# Fitting an antibody to a response regulator's helical face

How does a binder cover exposed hydrophobic side chains without stranding the polar groups around them? Burying nonpolar surface is generally favorable, but an amide or carboxylate that loses its water needs a new partner. This site, on a two-component response regulator from Sulfurovum sp., poses that problem: a helix displays phenylalanine and leucine among glutamines and asparagines, with charged loops nearby.

Target sequence: MSLKNFGAKTILIAEDDTFNMQLLQALLANISTFKTIPSYDGAEALEILNSSGTEIDMILLDIRMPIMTGEEFLKEIKGNTALSDIPVLVISVDQDNEAELREMGAVDFIQKPFDINDLEKKISAAFGESN

The binder is an antibody Fv with a heavy chain (HC) and a light chain (LC). Numbering is sequential along each chain, and residues without a chain label belong to the target.

Starting design: VH: QVQLVESGGGLVKPGGSLRLSCAASGFTFSNGFMSWVRQAPGKGLEWVGRILIKPLNYTTDYAAPVKGRFTFSRDDSKNTLYLQMSSLKTEDTALYYCTTVFQNEYRFGDTYFYWGQGTLVTVSS VL: DIQMTQSPSSLSASVGDRVTITCRASQSIGRNLNWYQQKPGKAPKFLIYAARTRYGGVPSRFRGSGSGTDFTLTISSLQPEDFATYYCQQDTYKSSTFGQGTKVEIK

This is the structural model for those sequences.
């Protein structure tokens, strides 16, 4: 099950730490042909979605961001019919309320700490390897 | 205490070779992206290259002036970064810094940046 | 290759002055920009990463701003220990480039 099988999908990454962002982008470049678009807070991520959302196939969301929380971000995008179908994969820690976030529309979670295999499996599942 | 200690600098003639080492301590070395940065006497900072971590296949990238002449490697079991230099030119004369960016507990924690004090390489006839 | 151009190359200032240093990238680098301070005979000290985020322990008088191609480091009230050379750096997981540096001297 290789992410390269999904082709050139576009992933919006919402993550406030530049090393984490660079690590995620490097990992994805190593295991996929995806295009990644970085955003460093929820407001920046929302601006990208409002201007280019129909081109975004998945959102990787770190729930703990400055300016706009991940919860606020989820509410905004799931309340917008143009954006509500974009799968949101949440990067979380033990303290996060995953049940509540799933009710708000998150499709799944990658719990910190994780490795490249966890990332690959969760992204594959979120794109629906249902066949 | 995080420490990066470079060694192996010295005087070498043009066309020669030299191997620099950077001994790291005080953090999980295998989680750190490692770089070399150089500074010619009285000049600015110049990025030399980077070597990534094992999950990223230890991928290396080099600045154009050194590509094909310099080779990075790392030994995570010895917490050591290496720079093999060959076909040295007078333009390679500089203080060579080892640098790192890493996260303390596991990937996606707090991010830390450190620089060594440098080792001097002089390329002269 | 992404080129980083700093302005000015040098400046003279007095303690208490507001100092502004700019850095321009030859193409968009998002927020992948770091700022460093270097004093003579010392290794560079990390000031700002991600264009705007102050590294731990860096005084609040240092402020980074910008995204895309145009970036600014501002020192709101210059202190005696701030006379140094400042470098910007574009820094991605793939490659990196430093600006040529800006020397801040006592007037």
């Amino acid at each position: 099950m290789s992410l390269k099988n999904f082709g050139a999908k576009t992933i919006l990454i919402a993550e406030d730490d530049t090393f984490n962002m660079q690590l995620l982008q490097a990992l994805l470049a190593n295991i996929s042909t995806f295009k990644t678009i970085p955003s460093y807070d929820g407001a920046e991520a929302l601006e990208i979605l409002n201007s280019s959302g129909t081109e975004i196939d998945m959102i990787l969301l770190d729930i703990r961001m400055p300016i706009m929380t991940g919860e606020e971000f989820l509410k905004e995008i799931k309340g917008n019919t143009a954006l509500s179908d974009i799968p949101v994969l949440v990067i979380s820690v033990d303290q996060d309320n995953e049940a509540e976030l799933r009710e708000m529309g998150a499709v799944d979670f990658i719990q910190k700490p994780f490795d490249i295999n966890d990332l690959e499996k969760k992204i594959s599942a979120a794109f629906g390897e249902s066949n | 205490q995080v420490q990066l200690v470079e060694s192996g600098g010295g005087l070498v003639k043009p066309g020669g070779s030299l191997r620099l080492s950077c001994a790291a301590s005080g953090f999980t070395f295998s989680n750190g992206f490692m770089s070399w940065v150089r500074q010619a006497p009285g000049k600015g900072l110049e990025w030399v290259g980077r070597i990534l971590i094992k999950p990223l296949n230890y991928t290396t990238d080099y600045a154009a002036p050194v590509k094909g002449r310099f080779t990075f490697s790392r030994d995570d079991s010895k917490n050591t970064l290496y720079l093999q230099m060959s076909s040295l030119k007078t333009e390679d004369t500089a203080l060579y810094y080892c640098t790192t960016v890493f996260q303390n507990e596991y990937r996606f924690g707090d991010t830390y940046f450190y620089w060594g004090q440098g080792t001097l390489v002089t390329v002269s006839s | 290759d992404i080129q980083m151009t700093q302005s000015p190359s040098s400046l003279s200032a007095s303690v208490g002055d507001r100092v502004t240093i700019t850095c321009r990238a030859s193409q968009s680098i998002g927020r992948n920009l770091n700022w460093y301070q270097q004093k003579p005979g010392k290794a560079p000290k990390f000031l700002i990463y991600a264009a705007r985020t102050r590294y731990g322990g860096v005084p609040s008088r240092f402020r980074g701003s910008g995204s895309g191609t145009d970036f600014t480091l501002t020192i709101s009230s210059l202190q005696p220990e701030d006379f140094a050379t400042y470098y910007c750096q574009q820094d991605t997981y793939k490659s990196s480039t430093f600006g040529q540096g800006t020397k801040v001297e006592i007037k």

All structures and binding outcomes here are computational predictions, not measured results. Each round mutates the running best and is compared with it.

## The CDR-H2 tip and the helix face

What happens in round 1, with HC isoleucine 53 to lysine and HC asparagine 57 to glycine? The isoleucine grazes Leu23, and the asparagine hydrogen bonds to Asn30. The variant ranks far lower, and the starting design stays the running best. No reliable binding arrangement emerges. A charge near a leucine or the loss of a hydrogen-bonding side chain could each be responsible.

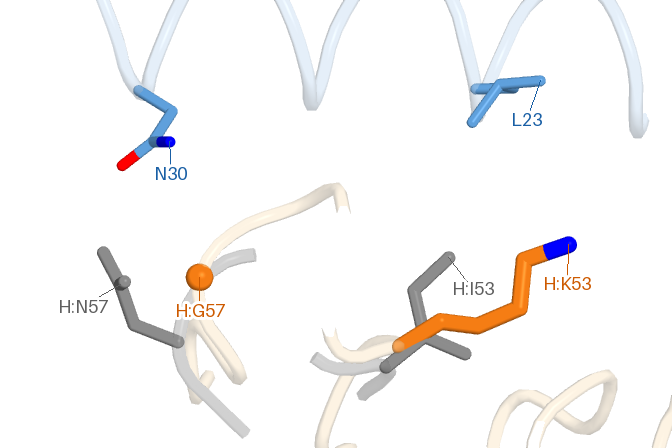
HC isoleucine 53 to lysine and asparagine 57 to glycine near Leu23 and Asn30, with old side chains gray, new ones orange and target residues blue. Dashes in these pictures mark polar contacts in a single prediction; the description keeps to bonds found in a majority of the models.

How does LC tyrosine 93 to threonine fare in round 2? This CDR-L3 residue lies against Gln25 and Ala26 and makes a backbone hydrogen bond to Gln22. The modelled interaction gets weaker. Threonine keeps no consistent contact, probably because it is too short to cover the helix as the ring does.

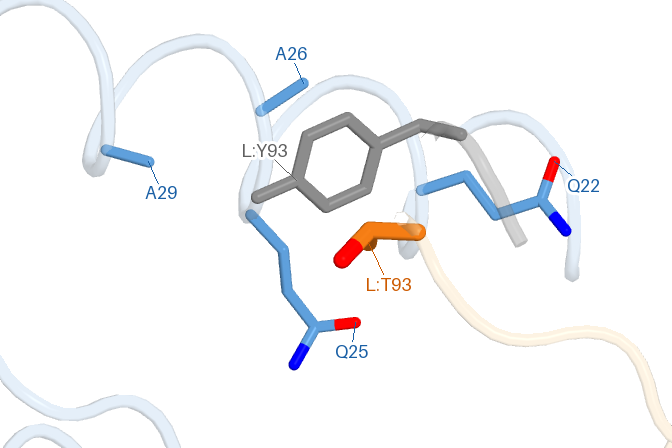
LC tyrosine 93 to threonine, with Gln22, Gln25, Ala26 and Ala29.

Round 3 pairs HC phenylalanine 33 to methionine with LC tyrosine 93 to serine: what follows? The phenylalanine, in CDR-H1, rests on Phe19 and Leu23, and the tyrosine covers Gln25 and Ala26. The calculation strongly disfavors the pair and cannot place the binder with confidence. Two rings leave the helix at once, so their individual costs are unknown.

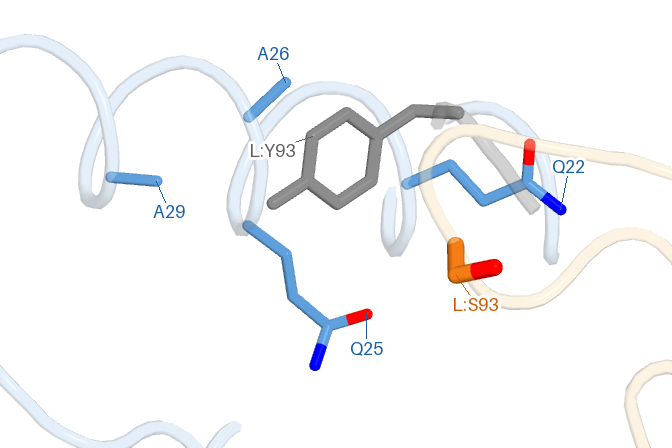
LC tyrosine 93 to serine, laid onto the earlier pose, with Gln22, Gln25, Ala26 and Ala29.

What do HC leucine 56 to tryptophan and HC tyrosine 106 to phenylalanine do in round 4? The leucine touches Ala26 and Leu27, while the CDR-H3 tyrosine meets Pro113. This design ranks far lower, with no dependable pose. Tryptophan may crowd the helix, although the missing hydroxyl could also matter.

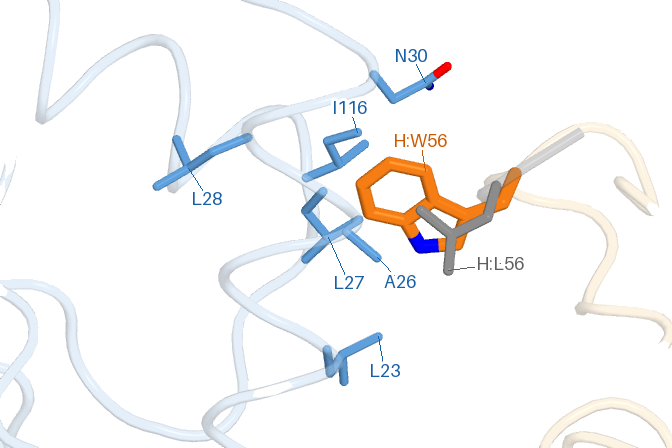
HC leucine 56 to tryptophan, laid onto the earlier pose, with Leu23, Ala26, Leu27, Leu28, Asn30 and Ile116.

## Phe19, Leu23 and their surroundings

In round 5, what comes of HC valine 101 to threonine and HC glutamine 103 to arginine? Both CDR-H3 residues contact Phe19, and the glutamine also hydrogen bonds to Asn20. The modelled interaction weakens. Both replacements still touch Phe19, HC Arg103 forms a salt bridge with Asp17, and HC Leu56 reaches Leu23. The new charge pair may not repay the lost Asn20 bond or the cost of a hydroxyl beside a hydrophobic ring.

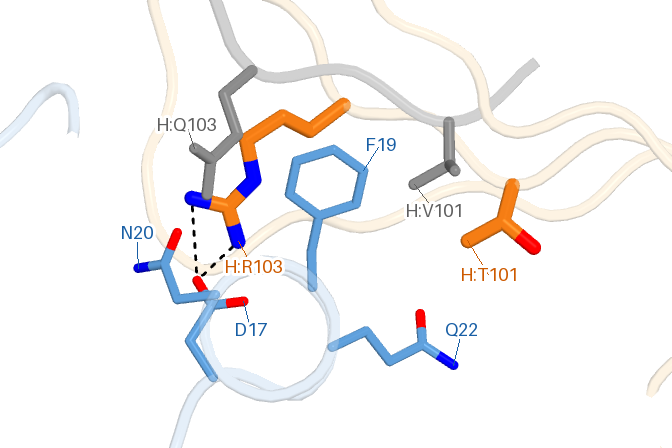
HC valine 101 to threonine and glutamine 103 to arginine, with Asp17, Phe19, Asn20 and Gln22.

Where does round 6, LC tyrosine 93 to arginine, rank? The tyrosine spans the helix surface from Gln22 to Ala26. The variant ranks lower, and its placement is uncertain. Arginine has the reach that threonine lacks, so length alone seems unable to replace a flat, neutral ring.

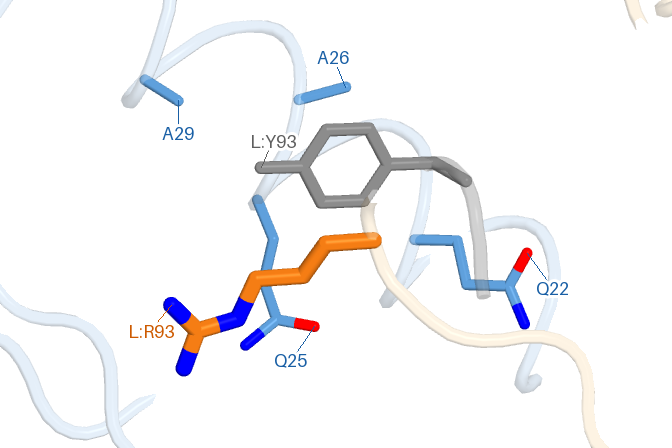
LC tyrosine 93 to arginine, laid onto the earlier pose, with Gln22, Gln25, Ala26 and Ala29.

What is the effect of HC phenylalanine 33 to isoleucine in round 7? The original ring touches both Phe19 and Leu23. The modelled interaction gets much weaker, and no convincing complex is found. This mutation stands alone and keeps the position hydrophobic, which suggests that the ring's shape and size matter.

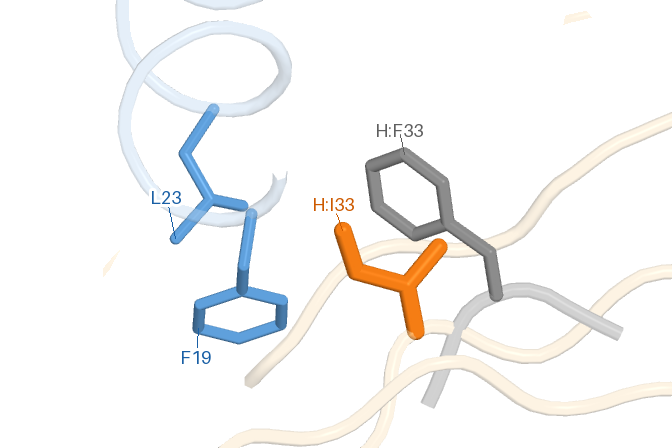
HC phenylalanine 33 to isoleucine, with Phe19 and Leu23.

How do HC phenylalanine 33 to aspartate and LC alanine 50 to valine perform in round 8? The phenylalanine sits on the Phe19 and Leu23 patch, and the CDR-L2 alanine only brushes Thr18. The pair is heavily disfavored by the calculation, which settles on no pose. A carboxylate is a poor match for that patch, and ring loss fits all three variants at HC 33. The valine's share is unknown.

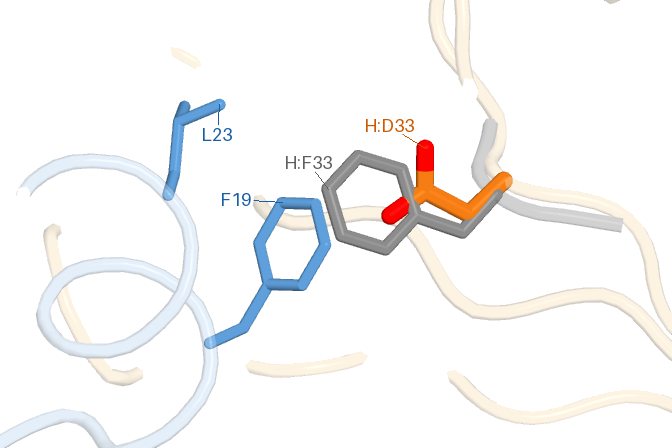
HC phenylalanine 33 to aspartate, laid onto the earlier pose, with Phe19 and Leu23.

What does round 9 show for HC phenylalanine 108 to isoleucine with LC threonine 92 to isoleucine? The CDR-H3 ring nestles among Asn20, Leu23, Leu24, Lys112 and Phe114, whereas the threonine just reaches Gln22. The design ranks much lower and has no trustworthy pose. A smaller, branched side chain plausibly underfills the ring's space, but neither mutation is tested alone.

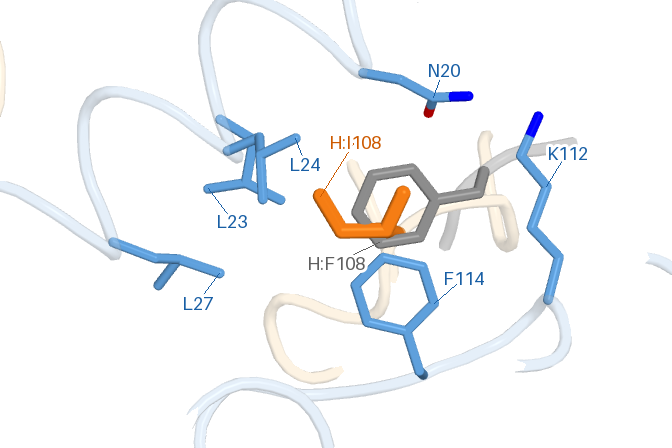
HC phenylalanine 108 to isoleucine, with Asn20, Leu23, Leu24, Leu27, Lys112 and Phe114.

And round 10, with HC leucine 56 to isoleucine and HC threonine 111 to valine? The leucine meets Ala26 and Leu27, and the CDR-H3 threonine hydrogen bonds to Asp17 while touching Phe19. The calculation disfavors the variant and leaves its position unresolved. Valine resembles threonine in shape but cannot hydrogen bond to the carboxylate, a possible cause alongside the altered branching at HC 56.

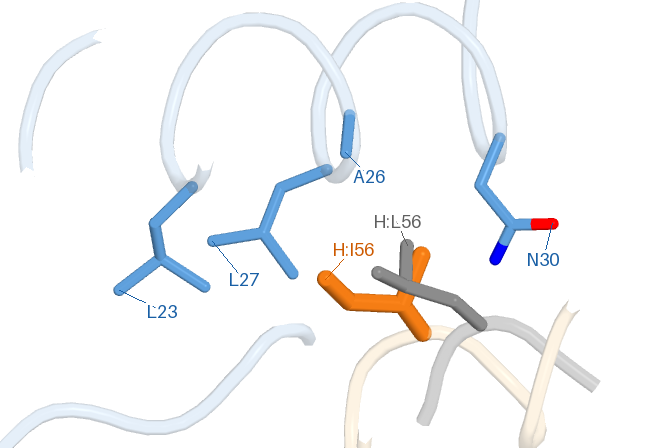
HC leucine 56 to isoleucine, with Leu23, Ala26, Leu27 and Asn30.

## Gln22 and the edges of the site

What results from LC threonine 92 to aspartate and LC tyrosine 93 to phenylalanine in round 11? The threonine skims Gln22, and the tyrosine lies on Gln25 and Ala26 with its backbone bond to Gln22. The modelled interaction gets much stronger, and both mutations enter the running best.

LC Phe93 keeps the backbone bond and contacts Phe19, Gln22, Leu23 and Ala26, while LC Asp92 remains peripheral. HC Pro55 gains a backbone hydrogen bond to Asn30. HC Gln103 bonds to the Phe114 backbone and touches Pro113, which HC Tyr106 leaves. Without its hydroxyl, the ring may settle more easily against the hydrophobic patch, though the aspartate could contribute too.

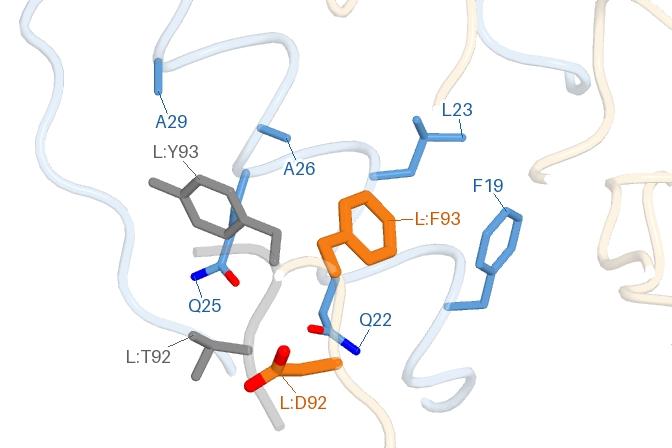
LC threonine 92 to aspartate and tyrosine 93 to phenylalanine, with Phe19, Gln22, Leu23, Gln25, Ala26 and Ala29.

How does round 12 turn out, with HC leucine 56 to tryptophan and HC threonine 111 to phenylalanine? The leucine contacts Ala26 and Leu27, and the threonine, beside Phe19, now hydrogen bonds to both Asp17 and Asn20. The variant ranks far below the running best, without a credible pose. Either added ring could crowd the interface, and phenylalanine, like valine before it, removes the hydroxyl at HC 111.

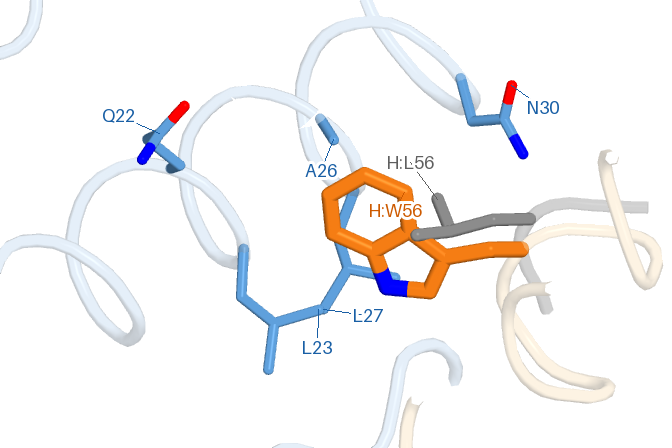
HC leucine 56 to tryptophan, laid onto the earlier pose, with Gln22, Leu23, Ala26, Leu27 and Asn30.

What does LC glycine 30 to tyrosine do in round 13? This CDR-L1 glycine has no regular contact with the target. The mutation is favored by the calculation and joins the running best.

The tyrosine lies against Ile37 and Pro38 on a target strand, and the binder shifts. HC Leu56 reaches Leu23, HC Gln103 bonds to Asp17 and LC Phe93 touches Gln25, while the contacts that HC Pro55 and HC Gln103 gained in round 11 disappear. Covering extra nonpolar surface probably drives the gain.

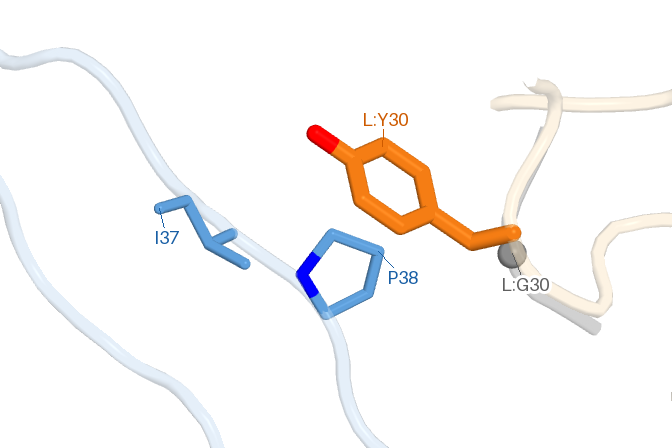
LC glycine 30 to tyrosine, with Ile37 and Pro38 and the old binder laid onto the new pose.

What about HC arginine 50 to leucine and LC aspartate 92 to glutamine in round 14? Each original residue makes only glancing contact with Gln22. The modelled interaction becomes far weaker. The leucine has no stable target contact, and the glutamine still only grazes Gln22. The binder moves, separating HC Leu56 from Leu23, HC Gln103 from Asp17 and LC Tyr30 from Ile37. The mutated residues' own contacts do not explain so large a drop; they may help position the loops.

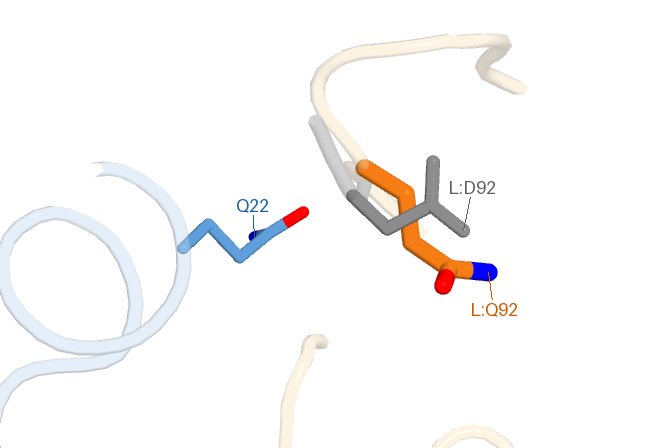
LC aspartate 92 to glutamine, with Gln22 and the old binder laid onto the new pose.

## The two flanks of the helix

How does HC leucine 56 to histidine compare in round 15? The leucine now rests on Leu23, Ala26 and Leu27. The design ranks far lower.

Histidine touches both leucines and hydrogen bonds to the Phe114 backbone. In a shifted pose, HC Pro55 makes a backbone bond with Ile116, and LC Asn32 engages Gln22. However, HC Thr111 loses its Asp17 bond, LC Tyr30 leaves Ile37, and LC Arg31 loses a salt bridge to Asp41. Accommodating the ring seems to cost more elsewhere than it earns locally.

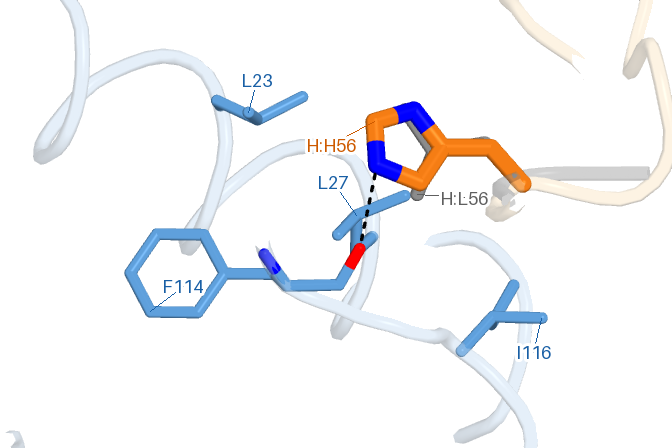
HC leucine 56 to histidine, with Leu23, Leu27, Phe114 and Ile116 and the old binder laid onto the new pose.

What follows from LC tyrosine 30 to serine and LC phenylalanine 93 to serine in round 16? The tyrosine covers Ile37 and Pro38, and the phenylalanine covers Gln22, Gln25 and Ala26. The calculation strongly disfavors the change.

LC Ser30 scarcely reaches Tyr40, and LC Ser93 holds no lasting contact. As the binder shifts, HC Gln103 and HC Glu105 meet Pro113 and HC Asp110 pairs with Arg64, but HC Leu56 leaves Leu23 and HC Gln103 leaves Asp17. The new contacts apparently cannot replace two rings.

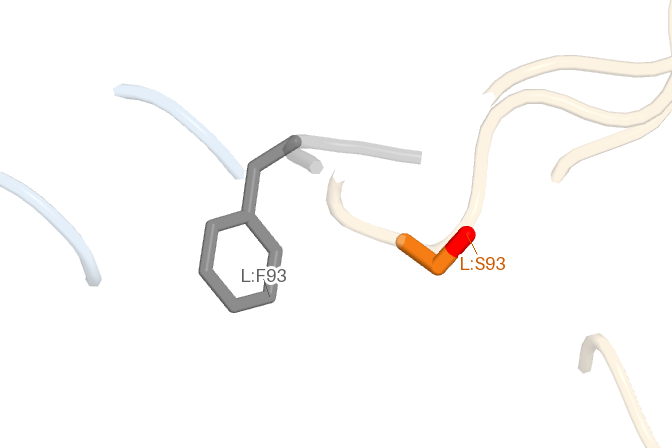
LC phenylalanine 93 to serine, with the old binder laid onto the new pose and no target residue drawn.

In round 17, how do HC leucine 56 to serine and HC aspartate 110 to lysine rank? The leucine touches Leu23, Ala26 and Leu27, while the CDR-H3 aspartate has no persistent target contact. The pair ranks higher, and both mutations are kept.

HC Ser56 makes a backbone hydrogen bond to Asn30, and HC Lys110 stays out of steady contact. HC Ile53 now packs against Leu23, HC Thr59 bonds to Asn30, and HC Tyr106 returns to Pro113. A small residue may let CDR-H2 sit more snugly, consistent with the lower ranks of designs carrying tryptophan, histidine or isoleucine here. The charge reversal could also help, since the target is acidic overall.

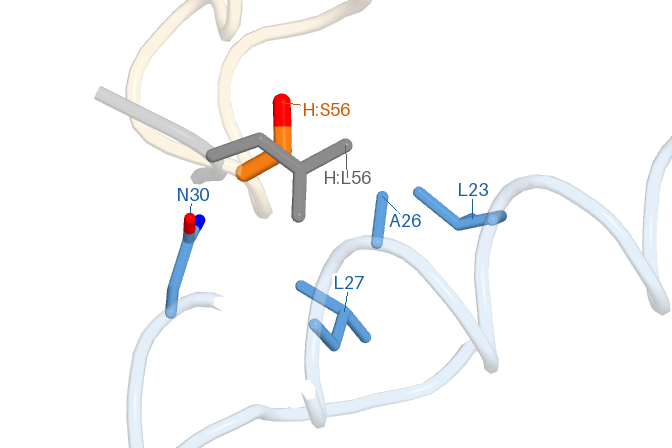
HC leucine 56 to serine, with Leu23, Ala26, Leu27 and Asn30.

## The complete interface

The round 17 design is the overall best. It ranks far above the start and has a confidently predicted interface, carrying HC Ser56, HC Lys110, LC Tyr30, LC Asp92 and LC Phe93.

Final design: VH: QVQLVESGGGLVKPGGSLRLSCAASGFTFSNGFMSWVRQAPGKGLEWVGRILIKPSNYTTDYAAPVKGRFTFSRDDSKNTLYLQMSSLKTEDTALYYCTTVFQNEYRFGKTYFYWGQGTLVTVSS VL: DIQMTQSPSSLSASVGDRVTITCRASQSIYRNLNWYQQKPGKAPKFLIYAARTRYGGVPSRFRGSGSGTDFTLTISSLQPEDFATYYCQQDDFKSSTFGQGTKVEIK

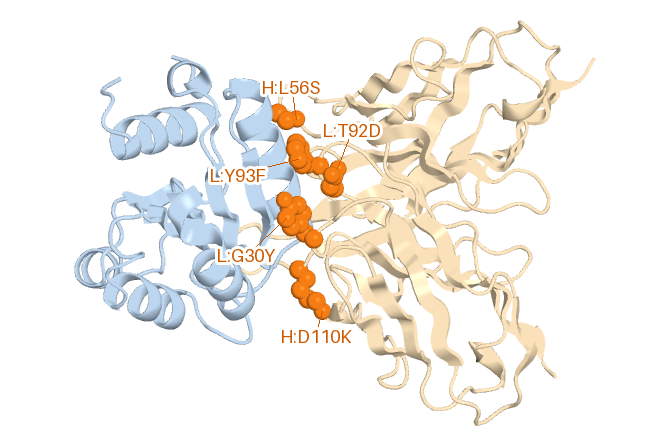
The final complex, with the target pale blue, the binder pale orange and side chains that differ from the start as orange spheres.

The predictions favor aromatic coverage of the helix: phenylalanine at HC 33 against Phe19 and Leu23, supported by HC Val101 and HC Ile53, and phenylalanine at LC 93 over Gln22, Gln25 and Ala26. Tyrosine at LC 30 extends the interface to Ile37 and Pro38. HC Phe108 also seems worth keeping, though it ends up against Arg64 and Gln95, so its exact role is less certain.

At the polar rim, the favored design uses HC Gln103 for Asp17 and Asn20, HC Thr111 for Asp17, LC Asp91 for Gln22, and a small HC Ser56 with HC Thr59 for Asn30. LC Arg31 pairs with Asp41 and Glu44, and HC Arg107 with Asp94.

The calculations argue against replacing the rings at HC 33 and LC 93 with small, branched or charged side chains, and against a ring at HC 56. On evidence from paired mutations only, they also discourage removing the hydroxyl at HC 111 or changing HC Arg50 and LC Asp92 together. A new hydrogen bond or salt bridge appears worthwhile only when the rest of the interface stays well seated.